Nanobody mutations at a helical site on a heme oxygenase

The site on this biliverdin-producing heme oxygenase from Rhizobiaceae poses a problem of mixed chemistry. Its helices place small alanines and serines beside aromatic, amide and charged side chains, so a binder must cover nonpolar surface while leaving polar groups with partners or water.

Target sequence: MDLPSRRLHLKNATDAAHRSLDSMIGDFDGVESYQRYLQGMARFRLPVDAWLAARPMPQELDDWRPAIYDDALRADLDDLGLRHPDSLSSFAPPEGDGLIGLLYVLEGSTLGARILAKRAEKLGYRDDCGARHLFSQARNLSNWSAFSERMERVCAYDQQAAVSWANATFEYARQAFESSLDAACPNGRSDQL

Starting nanobody (VHH): QLQLVESGGGLVQPGGSLRLSCEASGFTVSDYFMYWYRQAPGKQRELVAFIYGEGITFYADSVKGRFTISRDNAKNTVYLQMNSLRPEDTAIYYCAKSDLSEDPLIKYWGKGTPVTVSS

Predicted structure:
């Protein structure tokens, strides 16, 4: 097998939700689209990162800990003169192996962050101004690899819980980005009947 | 034949409560993202809540703590309990589902049930 069994199953089971989020984020065509992205990312990550930072990880993950970007995101918002999003998001943290699904989505975003960091750099944003969170994510490949290995060793792994929470995490992120795009994109979402 | 039929809307005073129902046929509600959306006059349709899997829920910030989404799998029905209603909750409320086997942006919508909150 070219990929570990659990990682491959998660990838396949969440592919539609992942593509939907990628399509919504899109390219950074200009300052306004980057501002909307940054607001959506902050709306998504600030409550999730606060929850992760306050909790010990289960022993199944050994000494591994998730990457936290809330300080970088706040600094990036400040650099762009943007208001911080309301912290009243209704993110309901997972239990059990649903946490594996949430962490899969968060840590797997490291691969996409390289592309997004280069796009932000073309707009003039840097790892010390406006794009700290992206450059930090892009440098954190070893944390993703370490998580992926630990995920394969979880005892009595509840695959259904992990898949369900990964899909829910993608949908939560999509809703956070959708709110940021409403004013700037007259009909960026499909409105099918 | 896939159908979503909303009911339970009406006129209510501020501070009151309503329970919306969405009866589904042609699919099993527990297999899909099930949503409540609302659309106030002159505004874009906005998410209110969703439920998925073994009871994973999400709420828009404007309704958190006042509204509860729930599901009865035996009746294939999704509910929205709306408490402490405010005039800004006035809208047509829509039930929707997402098909994860296709594009999750594509939703199947009910016809909607109107809710009016006024004195």
């Amino acid at each position: 097998m070219d990929l570990p069994s659990r990682r491959l199953h998660l990838k396949n089971a969440t592919d539609a939700a992942h593509r939907s989020l990628d399509s919504m984020i899109g390219d950074f065509d200009g300052v306004e689209s980057y501002q909307r992205y940054l607001q959506g990312m902050a709306r998504f990550r600030l409550p999730v990162d606060a929850w992760l930072a306050a909790r010990p990880m289960p022993q199944e993950l050994d000494d591994w800990r998730p990457a936290i970007y809330d300080d970088a995101l706040r600094a990036d918002l400040d650099d762009l003169g943007l208001r911080h999003p309301d912290s009243l998001s209704s993110f309901a943290p997972p239990e059990g192996d649903g946490l594996i699904g949430l962490l899969y989505v968060l840590e797997g975003s490291t691969l996409g962050a390289r592309i997004l960091a280069k796009r932000a750099e073309k707009l003039g944003y840097r790892d010390d101004c406006g794009a700290r969170h992206l450059f930090s994510q892009a440098r954190n490949l070893s944390n993703w690899s370490a998580f992926s290995e630990r995920m394969e060793r979880v005892c009595a792994y509840d695959q259904q819980a992990a898949v369900s929470w990964a899909n829910a995490t993608f949908e939560y992120a999509r809703q956070a980005f959708e709110s940021s795009l409403d004013a700037a994109c007259p009909n960026g979402r499909s409105d099918q009947l | 034949q896939l159908q979503l039929v909303e009911s339970g809307g009406g006129l209510v005073q501020p501070g009151g409560s309503l329970r919306l129902s969405c009866e589904a046929s042609g699919f099993t509600v527990s297999d899909y993202f099930m949503y409540w959306y609302r659309q106030a006059p002159g505004k874009q349709r906005e998410l209110v809540a969703f439920i998925y899997g073994e009871g994973i829920t999400f709420y828009a910030d404007s309704v958190k703590g006042r509204f509860t989404i729930s599901r009865d799998n035996a009746k294939n029905t999704v509910y929205l309990q709306m408490n402490s209603l405010r005039p800004e909750d006035t809208a047509i409320y829509y039930c929707a589902k997402s098909d994860l086997s296709e594009d999750p942006l594509i939703k199947y919508w009910g016809k909607g049930t109107p809710v009016t909150v006024s004195s």

All structures and outcomes here are computed predictions, and none is an experimental measurement. Residues are numbered sequentially along each chain, not by an antibody scheme. Mutations are always in the binder, and the starting design is the initial running best.

The first mutant combines Y35R, I56F and Y59D. In CDR1, Tyr35 hydrogen-bonds to target Glu171. In CDR2, Ile56 lies against target Ser164, Trp165 and Ala168, and the Tyr59 backbone bonds to target Ser90. The mutant is far inferior by the score, with no reliable placement on the target. Arginine could in principle pair with the glutamate, but that possibility does not rescue this combination.

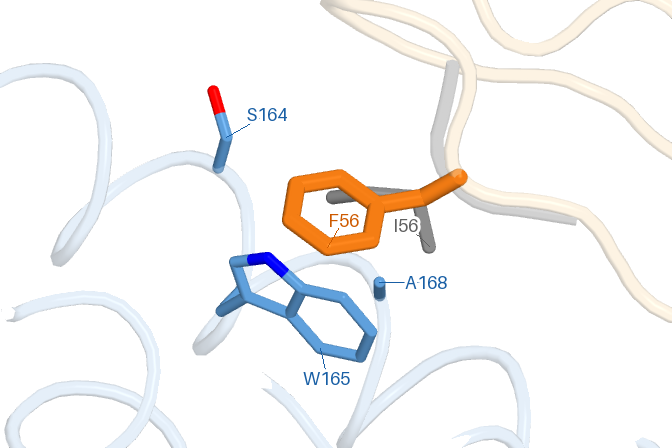
I56F on the earlier pose beside target Ser164, Trp165 and Ala168, with the old side chain gray, the new one orange and target residues blue. Each close-up shows one of several predicted models, with close polar atoms joined by dashes; the text goes by what most predictions agree on, which may be fewer bonds.

Y52F and L105I alter Tyr52, which rests on target Ser164 and Asn167, and CDR3 Leu105, which meets target Arg174. Although both mutations are conservative, the result is far inferior and its pose uncertain. The tyrosine hydroxyl, the leucine's shape or both may matter.

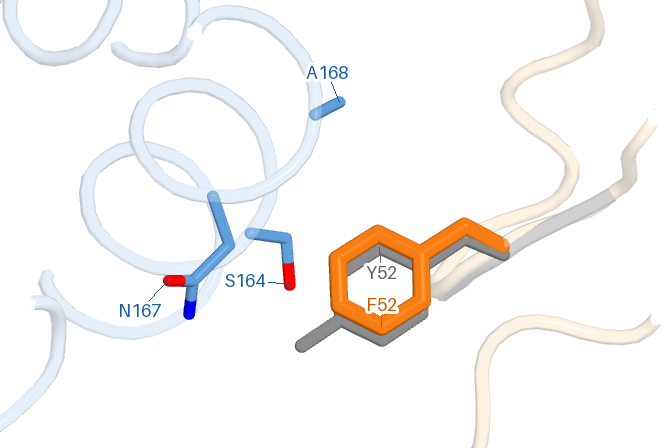
Y52F on the earlier pose, near target Ser164, Asn167 and Ala168.

G53P, L100P and I106K come next. Gly53 and Ile106 graze target Ser164 and Gln192, respectively, while Leu100 contacts target Asn167. By the score this mutant is far inferior, and no dependable complex emerges. Either proline could restrict its loop unfavorably, but the effects cannot be separated.

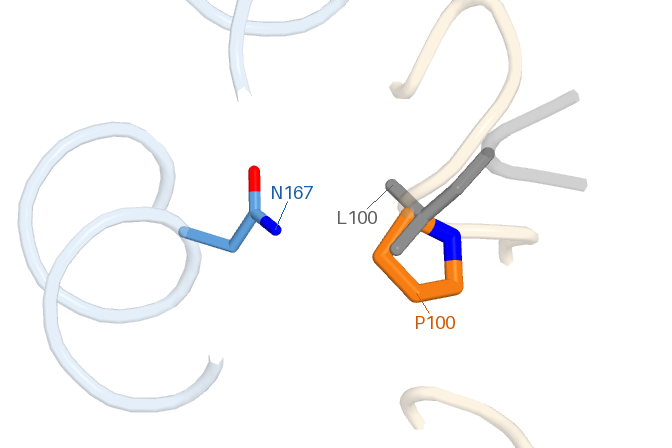
L100P beside target Asn167.

F33M, Y52H and I56L change Phe33, which covers target Asn167, Ala168 and Glu171, and the two CDR2 side chains lying against target Ser164. The mutant is far inferior and cannot be placed with confidence. This stretch of helix may require closely matched shapes.

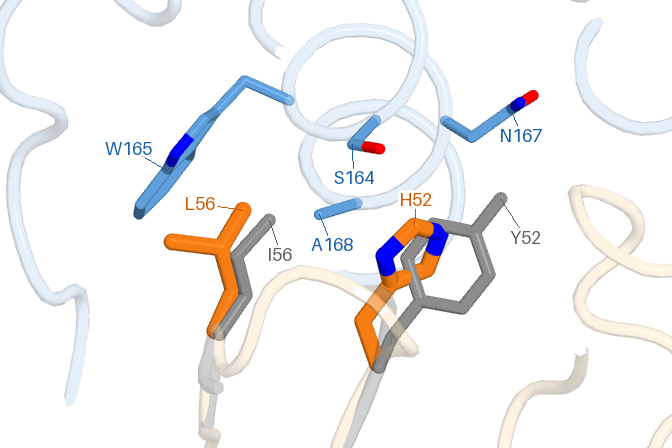
I56L and Y52H on the earlier pose, with target Ser164, Trp165, Asn167 and Ala168.

I56Q and I106F replace the isoleucine over target Trp165 and the one brushing target Gln192. The pair is inferior by the score. Gln56 keeps the same partners, while Phe106 reaches target Leu193 and binder Trp109 loses that contact. A polar amide may suit the patch less well, and the phenylalanine may merely trade one contact for another.

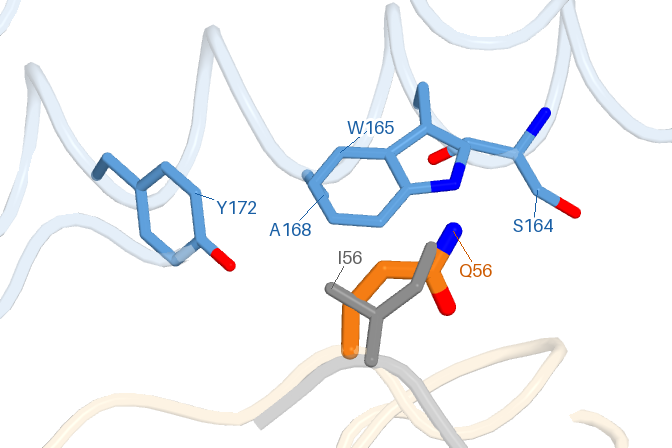
I56Q with target Ser164, Trp165, Ala168 and Tyr172.

F50Y, Y52I and L100I affect Phe50, which sits against target Glu171, and two residues touching target Asn167. The outcome is far inferior, without a credible pose. An added hydroxyl, a lost ring or branching near the backbone could each disturb the fit.

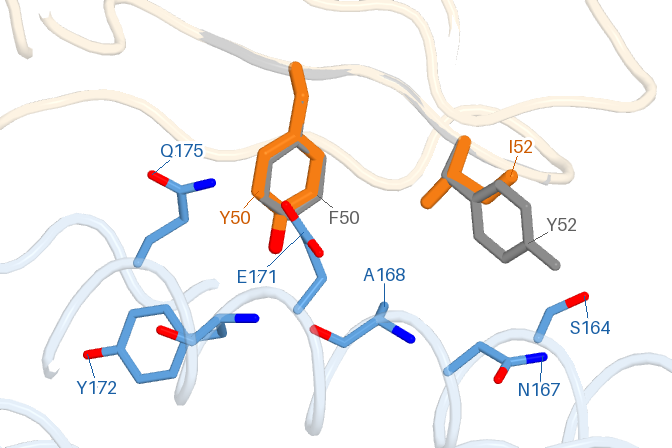
F50Y and Y52I on the earlier pose, near target Ser164, Asn167 and Glu171.

F50R and I106A remove that same ring from target Glu171 and shorten the side chain near target Gln192. This mutant is also far inferior, and its position is unresolved. A complementary charge may be a poor substitute for a flat packing surface.

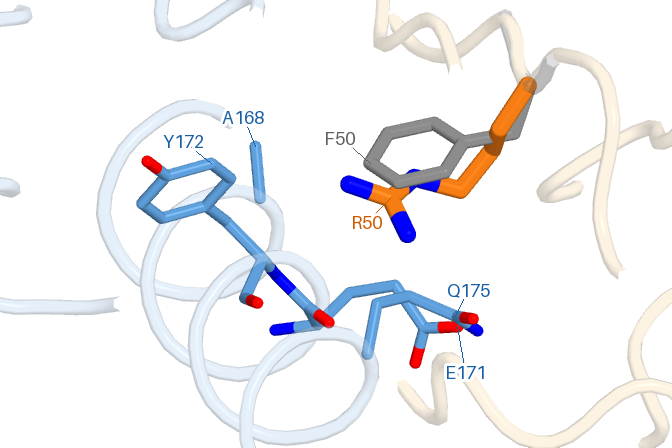
F50R on the earlier pose, facing target Ala168, Glu171, Tyr172 and Gln175.

I56M and L100Q exchange the aliphatic residues on target Trp165 and Asn167, respectively. The score rates the pair far inferior, and no trustworthy arrangement is found. Both replacements are more flexible and glutamine is polar, which may loosen the packing.

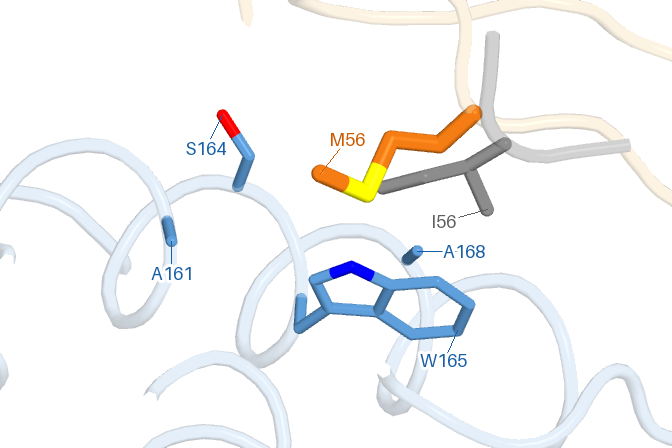
I56M among target Ala161, Ser164, Trp165 and Ala168.

G53Q and I106K change two marginal contacts, Gly53 at target Ser164 and Ile106 at target Gln192. The mutant is superior by the score and becomes the running best. Gln53 hydrogen-bonds to target Ser164, binder Glu54 settles against that serine, and framework Gln44 bonds to the backbone of target Asp182. Lys106 has no persistent partner, so the glutamine is the more visible explanation, although neither mutation is tested alone.

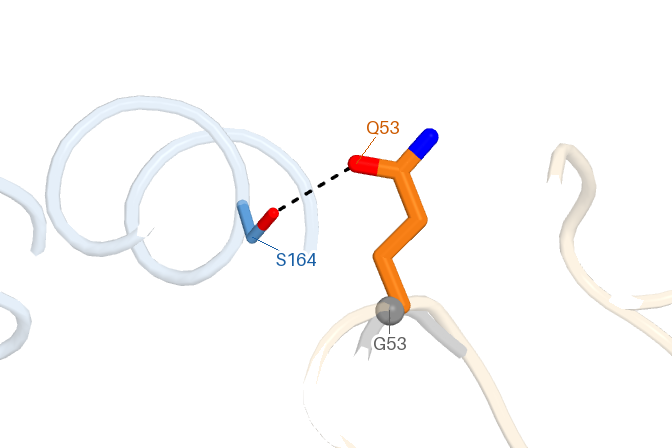
G53Q beside target Ser164.

On this background, Y52F, I56L and F58L reshape CDR2. Tyr52 now hydrogen-bonds to target Asn167, Ile56 retains its patch, and Phe58 touches target Ser90 and Tyr172. The mutant proves far inferior, with no reliable pose. Phenylalanine cannot make the hydroxyl's bond, and the leucines may fit less closely.

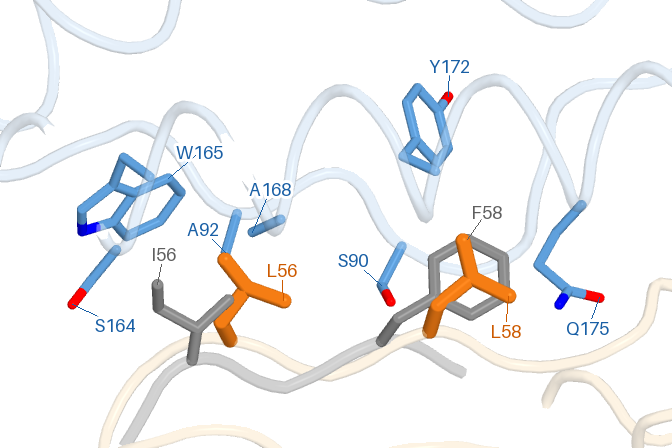
I56L and F58L near target Ser90, Trp165, Ala168 and Tyr172.

Y52R, I56M and L105G replace the same tyrosine and isoleucine, plus Leu105, which here only skims target Ser20 and Ser23. The result is far inferior by the score, and the complex is ill defined. Disrupted CDR2 packing is plausible, as is extra CDR3 mobility from the glycine.

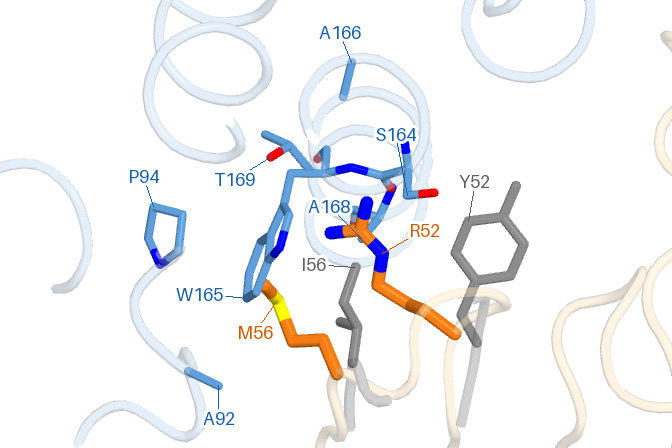
Y52R and I56M on the earlier pose, near target Ser164, Trp165 and Ala168.

L100P, D103S and P104L all fall in CDR3. Leu100 lightly touches target Ala16 and Ala17, Asp103 has no consistent contact, and Pro104 rests on target Ser20. This mutant is far superior by the score, and all three mutations pass into the running best. Pro100 makes a backbone-to-backbone hydrogen bond with target Ala17 and lies against target Asn167, while Ser103 only brushes target Ser20.

Leu104 spans target Ala17, Ser20, Phe170, Glu171 and Arg174, and its backbone bonds to that serine, which binder Leu105 now also leans on. Replacing proline frees a backbone NH and extends the side chain, probably letting the loop bridge two helices. The gain comes despite the loss of the Gln44 and Gln53 hydrogen bonds and the Glu54 contact. L100P also appears in a far inferior mutant above, so a combination's outcome is no verdict on each member.

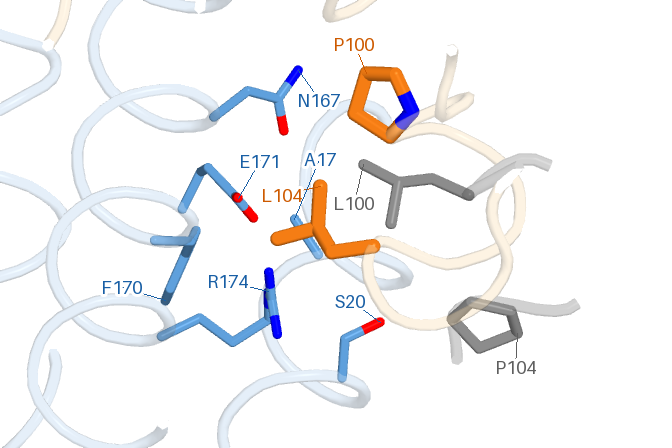
P104L and L100P, with the old binder laid onto the new pose, among target Ala17, Ser20, Asn167, Phe170, Glu171 and Arg174.

P100L, L104P and L105Y reverse the two mutations contacting target Ala17 and replace Leu105, now against target Ser20, Met24 and Arg174. The mutant is inferior to the running best, and its pose shifts. Leu100 touches target Ala17 without the backbone bond, and Pro104 has no lasting contact. New hydrogen bonds from Tyr105, Gln53 and Glu54 to target Arg174, Ser164 and Gln160, respectively, apparently do not make up for the lost bridge.

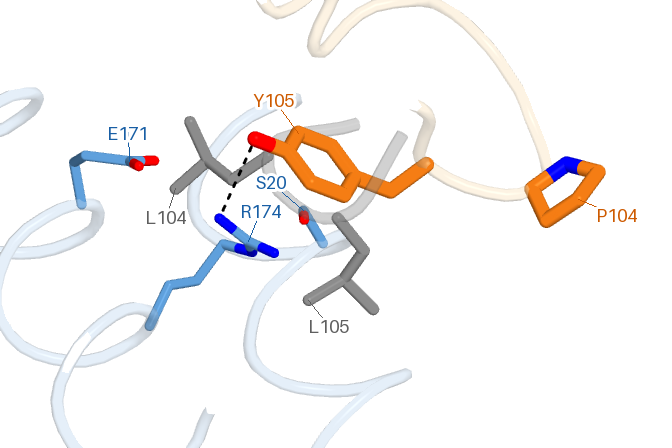
L105Y and L104P, with the old binder laid onto the new pose, near target Ser20, Glu171 and Arg174.

F33L, Y52G and L105F remove two rings from around target Asn167 and enlarge the leucine on target Met24. By the score the result is far inferior, with no convincing placement. Loss of aromatic cover is a likely cause, though crowding by Phe105 is also possible.

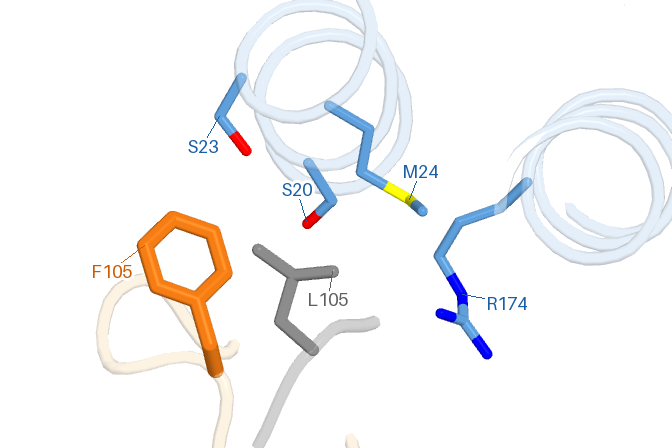
L105F on the earlier pose, with target Ser20, Ser23, Met24 and Arg174.

T57M and L105S change Thr57, which just reaches target Ala92, and the leucine on target Ser20, Met24 and Arg174. The pair is inferior by the score. Both new side chains make only glancing contacts, although binder Ser103 gains a hydrogen bond to target Ser20. The lost leucine packing probably outweighs that bond.

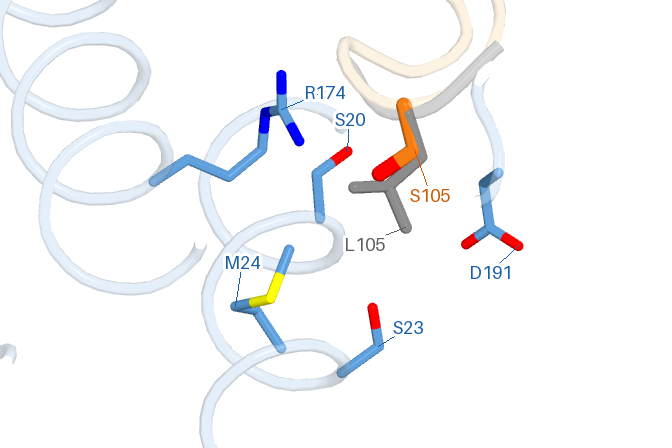
L105S near target Ser20, Met24 and Arg174.

F33Y and F58I alter the ring over target Asn167, Ala168 and Glu171 and the ring on target Tyr172. The mutant is far inferior, and its pose is doubtful. There may be no room for the hydroxyl, or isoleucine may be unable to replace the aromatic contact.

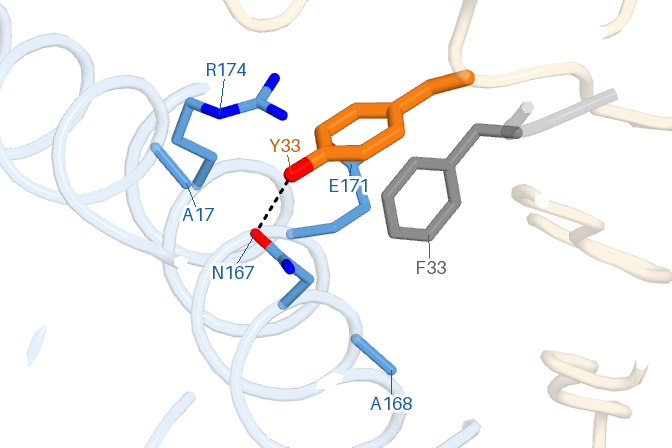
F33Y near target Asn167, Ala168 and Glu171.

The overall best design carries G53Q, L100P, D103S, P104L and I106K. It is far superior to the start by the score, and its interface is predicted with confidence.

Final sequence: QLQLVESGGGLVQPGGSLRLSCEASGFTVSDYFMYWYRQAPGKQRELVAFIYQEGITFYADSVKGRFTISRDNAKNTVYLQMNSLRPEDTAIYYCAKSDPSESLLKKYWGKGTPVTVSS

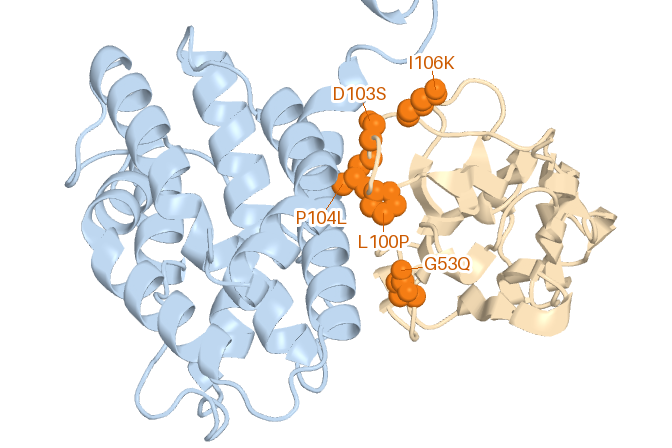
The final complex, with the target pale blue, the binder pale orange and side chains that differ from the start as orange spheres.

The predictions favor a binder that covers the target helix from Ser164 to Gln175 with aromatic Phe33, Tyr35, Phe50, Tyr52 and Phe58 and aliphatic Leu47 and Ile56. The two tyrosines also supply hydrogen bonds to target Glu171 and Asn167, and Gln53 adds contact at target Ser164. In CDR3, they favor Pro100 together with leucines at 104 and 105, combining backbone hydrogen bonds to target Ala17 and Ser20 with nonpolar packing across both helices.

They disfavor replacing the aromatic residues or Ile56, even conservatively, putting arginine in place of the rings on target Glu171, and trading CDR3 leucine packing for polar contacts. Because every mutant carries several mutations, these preferences are firmer for groups of residues than for any single position.